# Tuning an antibody Fv against a Peptoniphilus glutaredoxin domain

A leucine at the very end of the target chain is the landmark of this site, offering both a hydrophobic side chain and a terminal backbone. The target is a glutaredoxin domain-containing protein from Peptoniphilus, possibly just one domain of it.

Target sequence: MIKLFISSLCPDCPAALDYVKKHGIKVQIIDITSSMKALKFYLKYRDRHPYFKSIKREGKVGVPLFMIDNGRRFYTLEEFSRL

Starting antibody: VH: EVQLVESGGGLVQPGGSLRLSCAASGFTLNDANIHWVRQAPGKGLEWVASIDLLFGNTYYADSVKGRFTISADTSKNTAYLQMNSLRAEDTAVYYCARDLYVANKFWYPLDYWGQGTLVTVSS VL: DIQMTQSPSSLSASVGDRVTITCRASQSILRLLAWYQQKPGKAPKLLIYSANTLQSGVPSRFSGSRSGTDFTLTISSLQPEDFATYYCQQALDTPGTFGQGTKVEIK

Predicted structure:
């Protein structure tokens, strides 16, 4: 199951949502600002996965973000669109 | 450079146990997922188990679930497959292979494989 | 689990032939498909990942393509060292399931 991390407060996230809707891509949408449970689930990966090294250094949240294979692979919208 | 070396294969009776080792060099196990893939004589490739060392998650094929345990010792840069309650259908060459984490890039599949170690389960 | 159906199971070909091997996924896997080559007594070797990207050191006569859930490995001009068994593997979800393999034999 592909997961898409977003925030309803994130200005870049509508583009990712539109992309999955337009292309009929089945994803589980996780809004990290909707609950502490959703935020903690995201932070489990953001805190430790090597993908996030530059994101953390730059002080970014890192959404919108696609996650594949239970956190083995992460993609920005641009990267995901090339899959 | 990158190398994976399996060991621990051999002949064992049904119901017996073996522990396979996969020694890694040229990369740190924490940067990768380690997979065991087996191939029965004259047959195709079958995924067996995987370990995600960063989060400690383990995954098993249904055919081995409850009998096999994948683990790793990061201080020795070595992964293991403990095989219990072995059956004749477990007879195969067992390969270890890696799946490297790659930041901001497309996934690399099993890009490096070991040479394999033969496990024979026979009376 | 995602099923990978590979065809043909075997084929006979001559040096210089164009060889095509197909792999069909039971559901969408995006472009997350790899191709491996295996020679007798040796470990598999990665040829192609992400459906059509050649691994470093792989000759340009190998190529991959995708149409929906159908994936193709092509060898444009078969060489003596290309007689081997070829496997596809989906990489969307664990378990990363393999096709059953295609043996390419000398005619």
């Amino acid at each position: 199951m592909i997961k898409l991390f977003i925030s309803s407060l994130c200005p870049d996230c509508p583009a990712a949502l539109d992309y999955v809707k337009k292309h009929g891509i089945k994803v589980q949408i996780i809004d990290i600002t909707s609950s502490m449970k959703a935020l903690k689930f995201y932070l489990k990966y953001r805190d430790r996965h090597p993908y996030f090294k530059s994101i953390k250094r730059e002080g970014k949240v890192g959404v919108p973000l696609f996650m594949i294979d239970n956190g083995r692979r992460f993609y920005t919208l641009e990267e995901f669109s090339r899959l | 450079e990158v190398q994976l070396v399996e060991s621990g294969g051999g002949l064992v009776q049904p119901g017996g146990s073996l522990r396979l080792s996969c020694a890694a060099s040229g990369f740190t196990l924490n940067d990768a997922n380690i997979h065991w893939v087996r191939q029965a004589p004259g047959k195709g490739l079958e995924w067996v188990a995987s370990i995600d060392l960063l989060f400690g998650n383990t995954y098993y094929a249904d055919s081995v679930k409850g009998r096999f345990t994948i683990s790793a010792d990061t201080s020795k840069n070595t992964a293991y497959l403990q095989m219990n309650s072995l059956r004749a259908e477990d007879t195969a060459v067992y390969y270890c292979a890696r799946d490297l984490y790659v930041a901001n890039k497309f996934w690399y599949p099993l890009d490096y494989w070991g040479q394999g170690t033969l496990v024979t389960v026979s009376s | 689990d995602i099923q990978m159906t590979q065809s043909p199971s075997s084929l006979s070909a001559s040096v210089g032939d164009r060889v095509t091997i197909t792999c069909r996924a039971s559901q969408s896997i995006l472009r997350l498909l790899a191709w491996y080559q295996q020679k007798p007594g040796k470990a598999p070797k990665l040829l192609i990942y992400s459906a059509n990207t050649l691994q470093s050191g792989v000759p340009s006569r190998f190529s991959g393509s995708r149409s929906g859930t159908d994936f193709t490995l092509t060898i444009s001009s078969l060489q003596p060292e290309d007689f081997a068994t070829y496997y596809c593997q989906q990489a969307l979800d664990t378990p990363g399931t393999f096709g059953q393999g295609t043996k390419v034999e000398i005619k």

All structures and binding effects here are model predictions, and experiments could tell a different story. Numbering runs sequentially along each chain. Antibody residues are labelled heavy-chain or light-chain, and unlabelled ones belong to the target. Each variant is compared with the parent, the best design up to that point.

## Glutamate in place of heavy-chain Tyr101, serine in place of light-chain Thr94

Heavy-chain Tyr101, in CDR-H3, rests against His49. Light-chain Thr94, in CDR-L3, hydrogen-bonds to Asp69 and Arg72. With both changed, the modelled interface holds about level, so the parent stays.

The glutamate lies against Arg73, and the serine keeps Asp69 but loses Arg72. Heavy-chain Lys105 gains a salt bridge to Glu79 while heavy-chain Leu54 loses a backbone hydrogen bond to Arg48, so gains and losses may cancel.

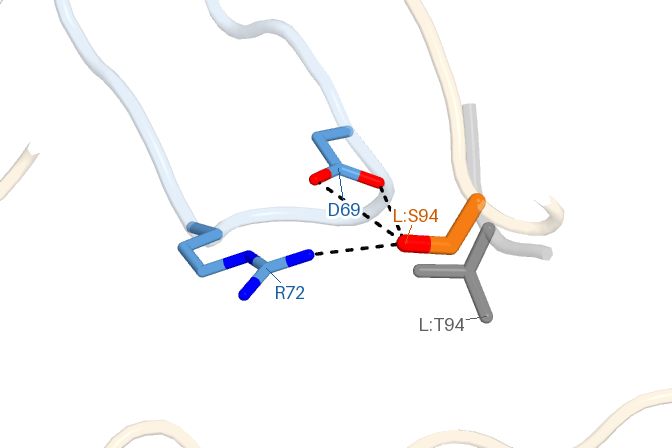
Serine in place of light-chain Thr94 near Asp69 and Arg72, with the old side chain gray, the new one orange and target residues blue. Only one of the repeated predictions is pictured each time, with dashes for its possible hydrogen bonds; a bond that most other predictions lack is treated as absent in the text.

## Valine in place of light-chain Leu30, isoleucine in place of light-chain Leu32

Both leucines sit in CDR-L1, the first against Phe80 and Leu83, the second against Ile68. The modelled interface deteriorates sharply, and the variant is dropped.

No reliable binding arrangement emerges, leaving no new contacts to inspect. Side chains that branch next to the backbone may fit this hydrophobic patch poorly, though either change could be responsible.

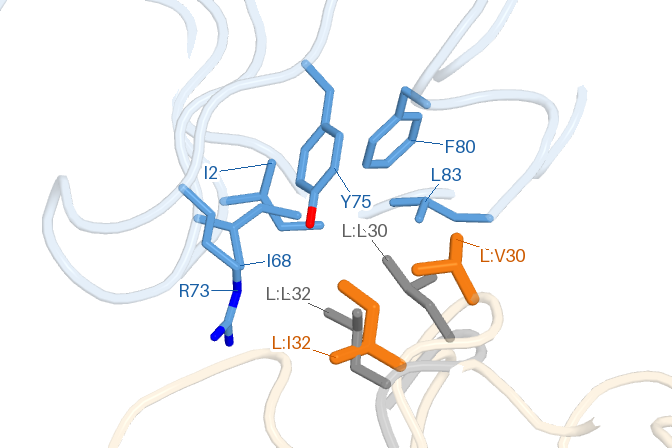
Light-chain valine and isoleucine in place of Leu30 and Leu32, with Ile68, Phe80 and Leu83.

## Phenylalanine in place of heavy-chain Tyr101, tyrosine in place of heavy-chain Phe106

These CDR-H3 rings contact His49 and Leu83, respectively. The modelled interface is essentially unchanged, and neither change is kept.

The phenylalanine only grazes His49, Pro50 and Arg72. The tyrosine hydrogen-bonds to Arg82 and, through its backbone, to Arg73 and Tyr75. Those bonds may merely offset the looser packing.

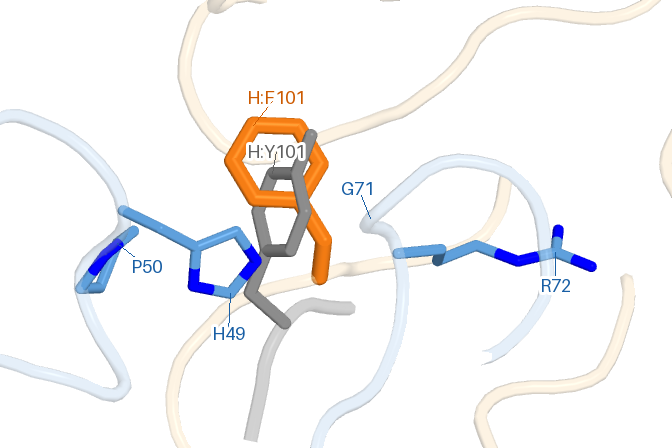
Phenylalanine in place of heavy-chain Tyr101, beside His49, Pro50 and Arg72.

## Leucine in place of heavy-chain Ala103, phenylalanine in place of light-chain Leu92

Heavy-chain Ala103 brushes Pro50 and Tyr51, while light-chain Leu92, in CDR-L3, sits on Ile2 and Ile68. Little changes in the modelled interface, and the parent stands.

The new leucine finds no lasting contact, and the phenylalanine covers the same isoleucines as its predecessor. The ring apparently fits without adding much here.

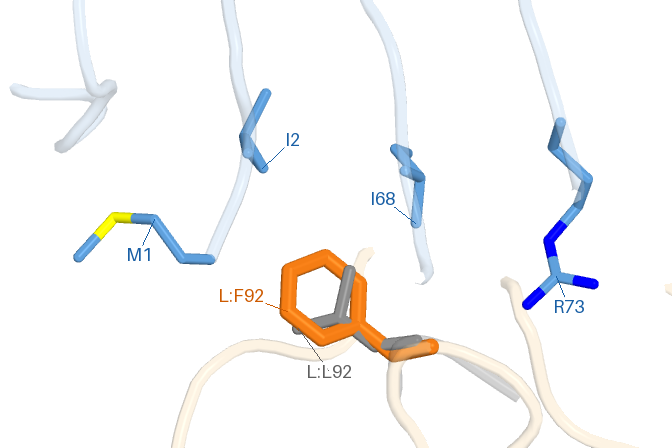
Phenylalanine in place of light-chain Leu92, next to Ile2 and Ile68.

## Threonine in place of heavy-chain Ala103, glutamate in place of light-chain Leu92

Again the alanine starts at the fringe of Pro50 and Tyr51, and the leucine on Ile2 and Ile68. The modelled interface deteriorates severely, so both changes are discarded.

The antibody has no dependable predicted placement. The glutamate is the likelier cause, since burying a charge against isoleucines is costly, but the threonine cannot be cleared.

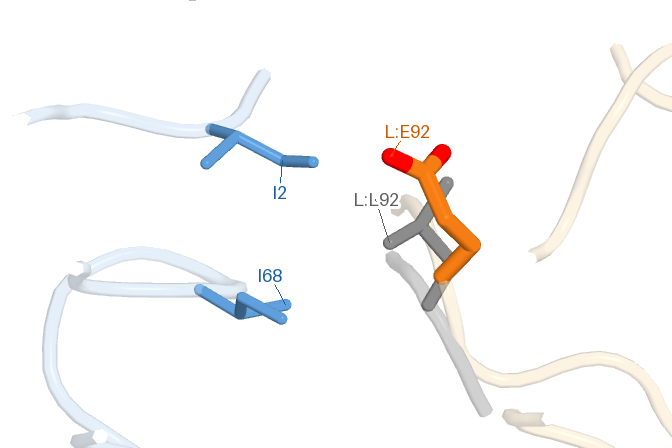
Glutamate in place of light-chain Leu92, with Ile2 and Ile68.

## Tyrosine in place of heavy-chain Phe55, glutamine in place of light-chain Asp93

Heavy-chain Phe55, in CDR-H2, lies along Lys44, Tyr45 and Arg48. Light-chain Asp93 hydrogen-bonds to the Met1 backbone but sits near the like-charged Asp69. The modelled interface improves, making this variant the parent.

The tyrosine keeps Tyr45 and Arg48, reaches Gly71 and hydrogen-bonds to its backbone. Heavy-chain Tyr59 gains a bond to Asn70, while heavy-chain Leu54 loses its bond to Arg48. The glutamine only skims Met1 and Asp69. The added hydroxyl and the removed repulsion could both contribute.

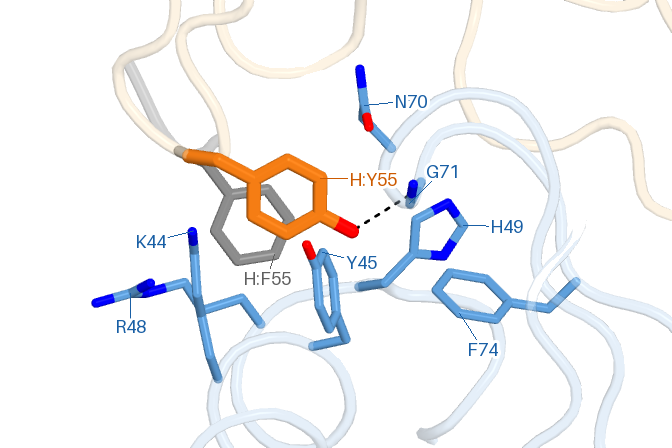
Tyrosine in place of heavy-chain Phe55, among Tyr45, Arg48 and Gly71.

## Leucine in place of heavy-chain Trp107, phenylalanine in place of light-chain Leu92

Heavy-chain Trp107, in CDR-H3, leans on Arg73, and light-chain Leu92 still covers Ile2 and Ile68. The modelled interface comes out much the same, so the parent remains.

The leucine hardly reaches Arg73, the phenylalanine keeps both isoleucines, and heavy-chain Tyr59 loses its bond to Asn70. Tryptophan seems dispensable here, unless the phenylalanine is compensating.

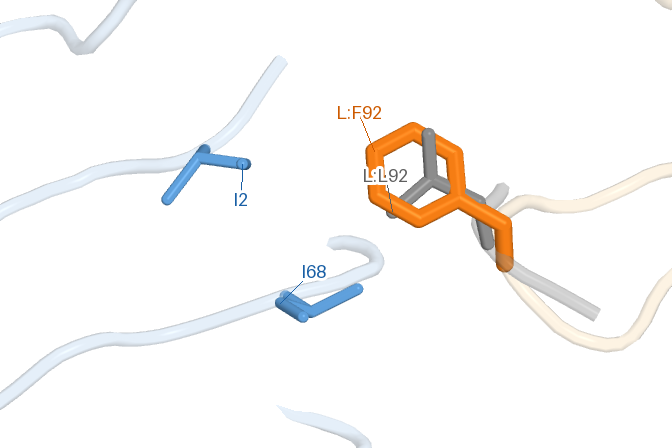
Phenylalanine in place of light-chain Leu92, beside Ile2 and Ile68.

## Phenylalanine in place of both light-chain Leu30 and Leu32

The first leucine contacts Phe80 and Leu83, the second Ile68. Here the modelled interface improves, and both rings are carried forward.

Light-chain Phe30 adds Ile2 to the old contacts, and light-chain Phe32 spreads across Ile68, Arg73, Tyr75 and Leu83. Light-chain Arg66, a framework residue, gains a hydrogen bond to the Leu83 backbone, although light-chain Leu92 leaves Ile2. The broad rings probably fill this largely hydrophobic surface more completely.

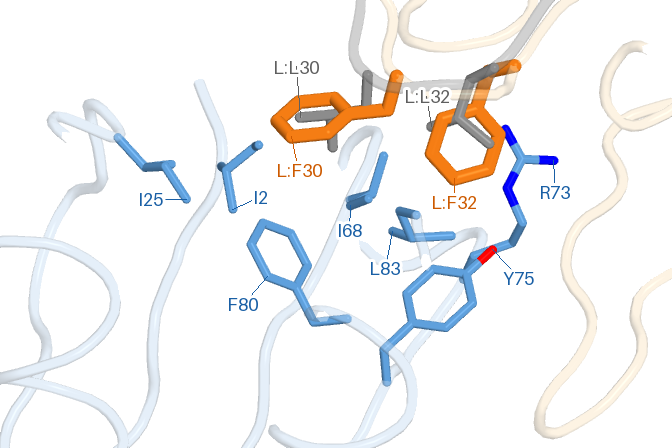
Phenylalanines in place of light-chain Leu30 and Leu32, with Ile2, Ile68, Tyr75, Phe80 and Leu83.

## Leucine in place of light-chain Phe30, tyrosine in place of light-chain Leu92

Light-chain Phe30 spans Ile2, Phe80 and Leu83, and light-chain Leu92 rests on Ile68. The modelled interface neither improves nor deteriorates appreciably, and the parent is retained.

The restored leucine holds only Leu83, but the tyrosine covers Ile2 and Ile68 and makes a backbone hydrogen bond to Arg73. One ring may be taking over from the other at Ile2.

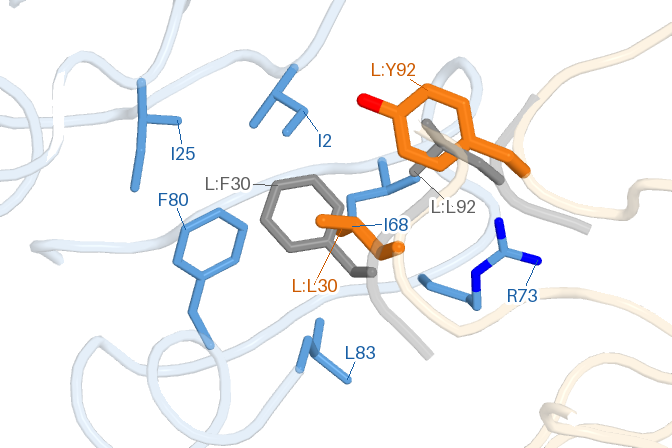
Light-chain leucine and tyrosine in place of Phe30 and Leu92, near Ile2, Ile68 and Leu83.

## Threonine in place of heavy-chain Tyr55, glycine in place of heavy-chain Asp99

Heavy-chain Tyr55 lies on Tyr45 and Arg48 and bonds to Gly71, whereas heavy-chain Asp99, in CDR-H3, only brushes Arg72. The modelled interface deteriorates greatly, and the pair is rejected.

The threonine makes glancing contact with His49 and Pro50, and the glycine has no lasting partner. Heavy-chain Leu54 comes off Arg48 and His49, while heavy-chain Ser50 and Asp52 engage Arg72. Losing the ring probably lets CDR-H2 shift, though the glycine may also loosen CDR-H3.

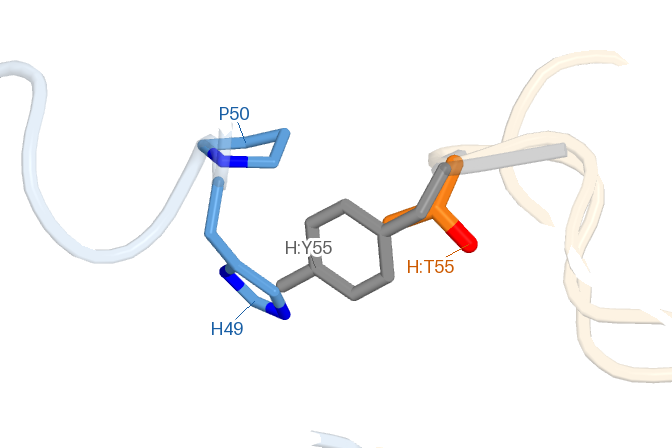
Threonine in place of heavy-chain Tyr55 near His49 and Pro50, with the old binder superimposed on the new pose.

## Phenylalanine in place of heavy-chain Trp107, asparagine in place of light-chain Arg31

In this parent the tryptophan only grazes Arg73, and the CDR-L1 arginine lies against Leu83. The modelled interface stays about even, and nothing is adopted.

The phenylalanine settles on Arg73 and the asparagine keeps Leu83, suggesting that neither the larger ring nor the positive charge is essential.

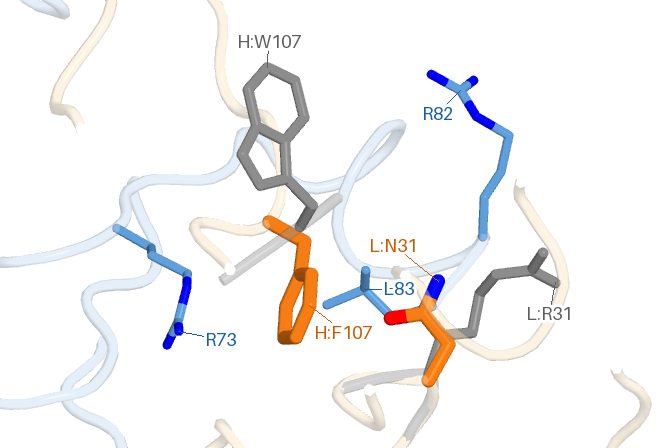
Phenylalanine in place of heavy-chain Trp107 and asparagine in place of light-chain Arg31, with Arg73 and Leu83.

## Phenylalanine in place of heavy-chain Tyr55, serine in place of light-chain Arg31

The tyrosine contacts Tyr45 and Arg48 and bonds to Gly71, and the arginine rests on Leu83. The modelled interface deteriorates, leaving the parent in place.

The phenylalanine lies on Lys44, Tyr45 and His49, without the Gly71 bond, and the serine scarcely reaches Leu83. Either loss could outweigh the backbone bonds gained from heavy-chain Leu54 to Arg48 and heavy-chain Phe106 to Tyr75.

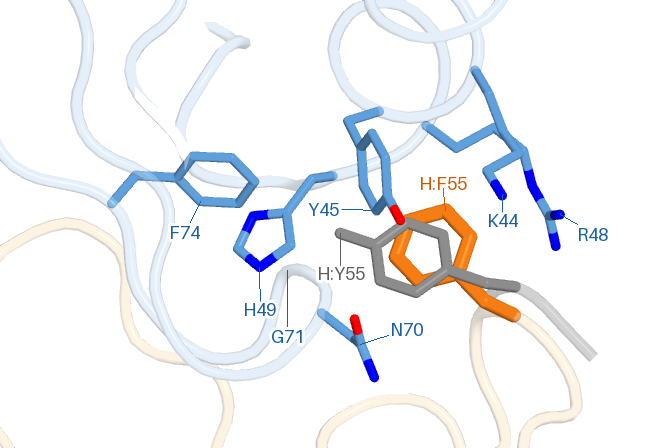
Phenylalanine in place of heavy-chain Tyr55, with Lys44, Tyr45, His49 and Gly71.

## Isoleucine in place of light-chain Phe32, arginine in place of light-chain Gln93

Light-chain Phe32 covers Ile68, Arg73, Tyr75 and Leu83, while the glutamine skims Met1 and Asp69. This time the modelled interface deteriorates, and the variant is set aside.

The isoleucine merely brushes Ile68 and Arg73, and light-chain Arg66 loses its bond to Leu83. The new arginine stays peripheral, forming no salt bridge with Asp69. Lost ring packing is the likelier explanation.

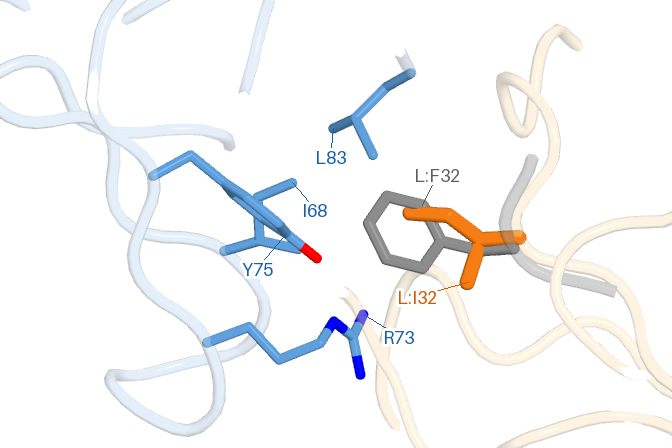
Isoleucine in place of light-chain Phe32, among Ile68, Arg73, Tyr75 and Leu83.

## Tryptophan in place of heavy-chain Ala103, phenylalanine in place of light-chain Arg31

The alanine lightly touches Pro50 and Tyr51, and the arginine contacts Leu83. With these changes the modelled interface deteriorates, so the parent carries on.

The tryptophan takes over Pro50 as heavy-chain Tyr101 leaves it, and the phenylalanine keeps Leu83. The contacts do not clearly explain the decline.

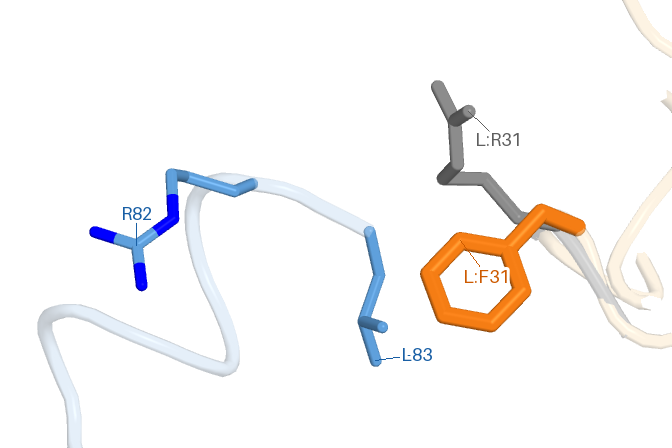
Phenylalanine in place of light-chain Arg31, beside Arg82 and Leu83.

## Tyrosine in place of heavy-chain Phe106, phenylalanine in place of light-chain Leu92

Heavy-chain Phe106 now only grazes Leu83, and light-chain Leu92 sits on Ile68. The modelled interface improves, and this variant becomes the parent.

Light-chain Phe92 covers Ile2 and Ile68 and makes a backbone hydrogen bond to Arg73, while heavy-chain Trp107 gains Arg72. The tyrosine has no stable target contact, which points toward the phenylalanine without isolating it. Both changes appeared earlier in variants that held level, so their surroundings probably matter.

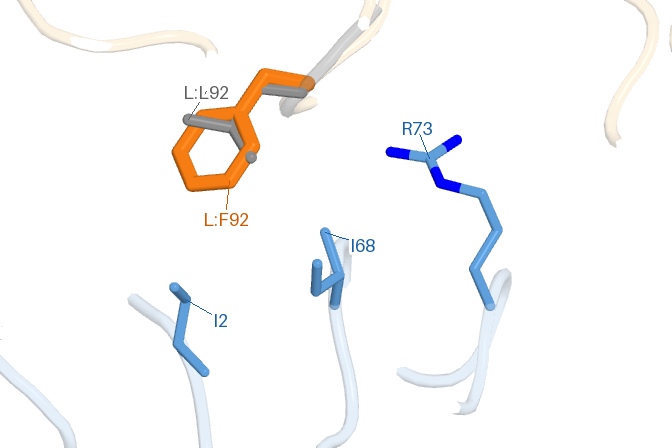
Phenylalanine in place of light-chain Leu92, with Ile2, Ile68 and Arg73.

## Leucine in place of heavy-chain Tyr108, glutamate in place of light-chain Gln93

The CDR-H3 tyrosine has no lasting target contact, and the glutamine skims Met1 and Asp69. The modelled interface is about as before, and the parent is kept.

Both replacements remain equally peripheral, and heavy-chain Lys105 comes near the like-charged Arg82. Tolerance of glutamate suggests that removing the charge at light-chain position 93 was not the main source of the earlier gain.

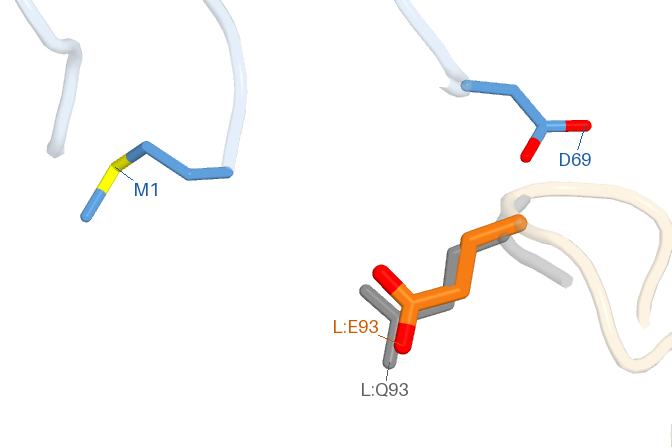
Glutamate in place of light-chain Gln93, near Met1 and Asp69.

## Phenylalanine in place of heavy-chain Tyr55, glycine in place of heavy-chain Asn104

The tyrosine rests on Tyr45 and Arg48 with its bond to Gly71, while the CDR-H3 asparagine has no consistent target partner. The modelled interface deteriorates, and neither change is taken up.

The phenylalanine contacts Lys44, Tyr45, Arg48 and His49 but leaves Gly71, and the glycine just brushes Tyr51. The missing hydroxyl is again a suspect, although glycine could add unwanted flexibility.

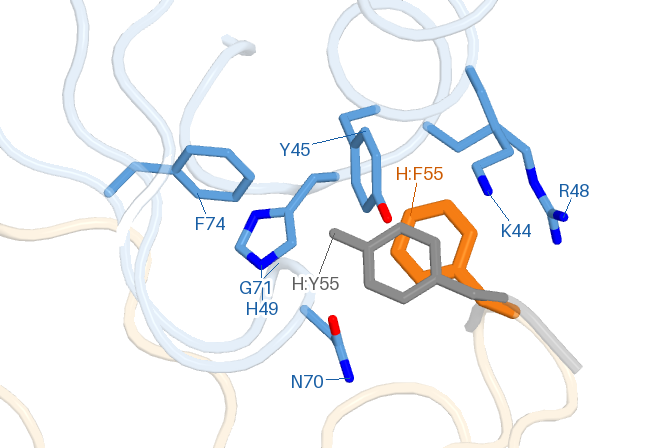
Phenylalanine in place of heavy-chain Tyr55, among Lys44, Tyr45, Arg48 and Gly71.

## Phenylalanine in place of heavy-chain Tyr55, glutamate in place of light-chain Gln93

The tyrosine holds Tyr45, Arg48 and Gly71, and the glutamine lies at the edge of Met1 and Asp69. The modelled interface deteriorates, so the parent stands.

The ring again trades Gly71 for Lys44 and His49, and the glutamate stays marginal. Heavy-chain Trp107 loses Arg72, and light-chain Phe92 loses its bond to Arg73. Glutamate was tolerated earlier, while every return to phenylalanine accompanies a decline, making the hydroxyl the best-supported explanation.

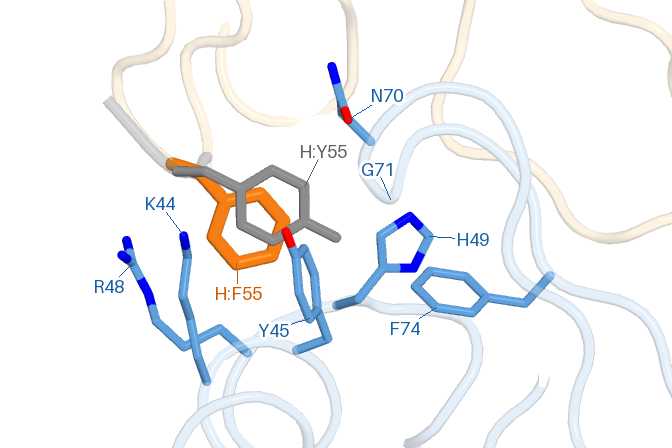
Phenylalanine in place of heavy-chain Tyr55, beside Tyr45, Arg48, His49 and Gly71.

## The resulting design and what the target asks for

The best design carries heavy-chain Tyr55 and Tyr106 with light-chain Phe30, Phe32, Phe92 and Gln93. Its modelled interface improves greatly on the start, though the predicted arrangement is only moderately certain.

Final antibody: VH: EVQLVESGGGLVQPGGSLRLSCAASGFTLNDANIHWVRQAPGKGLEWVASIDLLYGNTYYADSVKGRFTISADTSKNTAYLQMNSLRAEDTAVYYCARDLYVANKYWYPLDYWGQGTLVTVSS VL: DIQMTQSPSSLSASVGDRVTITCRASQSIFRFLAWYQQKPGKAPKLLIYSANTLQSGVPSRFSGSRSGTDFTLTISSLQPEDFATYYCQQAFQTPGTFGQGTKVEIK

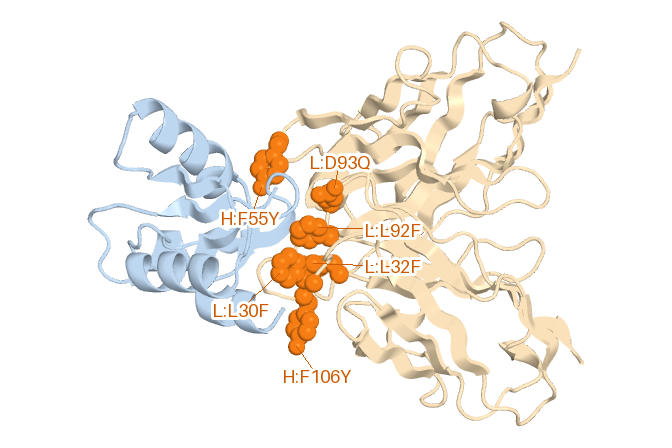
The final complex, with the target pale blue, the antibody pale orange and side chains that differ from the start as orange spheres.

The predictions favor aromatic side chains at light-chain positions 30, 32 and 92, covering Ile2, Ile68, Tyr75, Phe80 and Leu83. At heavy-chain position 55 they favor tyrosine, whose ring lies on Tyr45 and Arg48 while its hydroxyl can reach the Gly71 backbone.

Polar contacts complete the modelled site. Heavy-chain Asp99 pairs with Arg72 and heavy-chain Lys105 with Glu79, while hydrogen bonds join heavy-chain Tyr59 to Asn70, light-chain Thr94 to Asp69 and light-chain Arg66 to Leu83. Heavy-chain positions 101, 107 and 108 appear more forgiving.

Because the changes come in pairs, individual blame remains an inference. Still, the predictions argue against valine at light-chain position 30, isoleucine at 32 and glutamate at 92, and against giving up either the ring or the hydroxyl of heavy-chain Tyr55.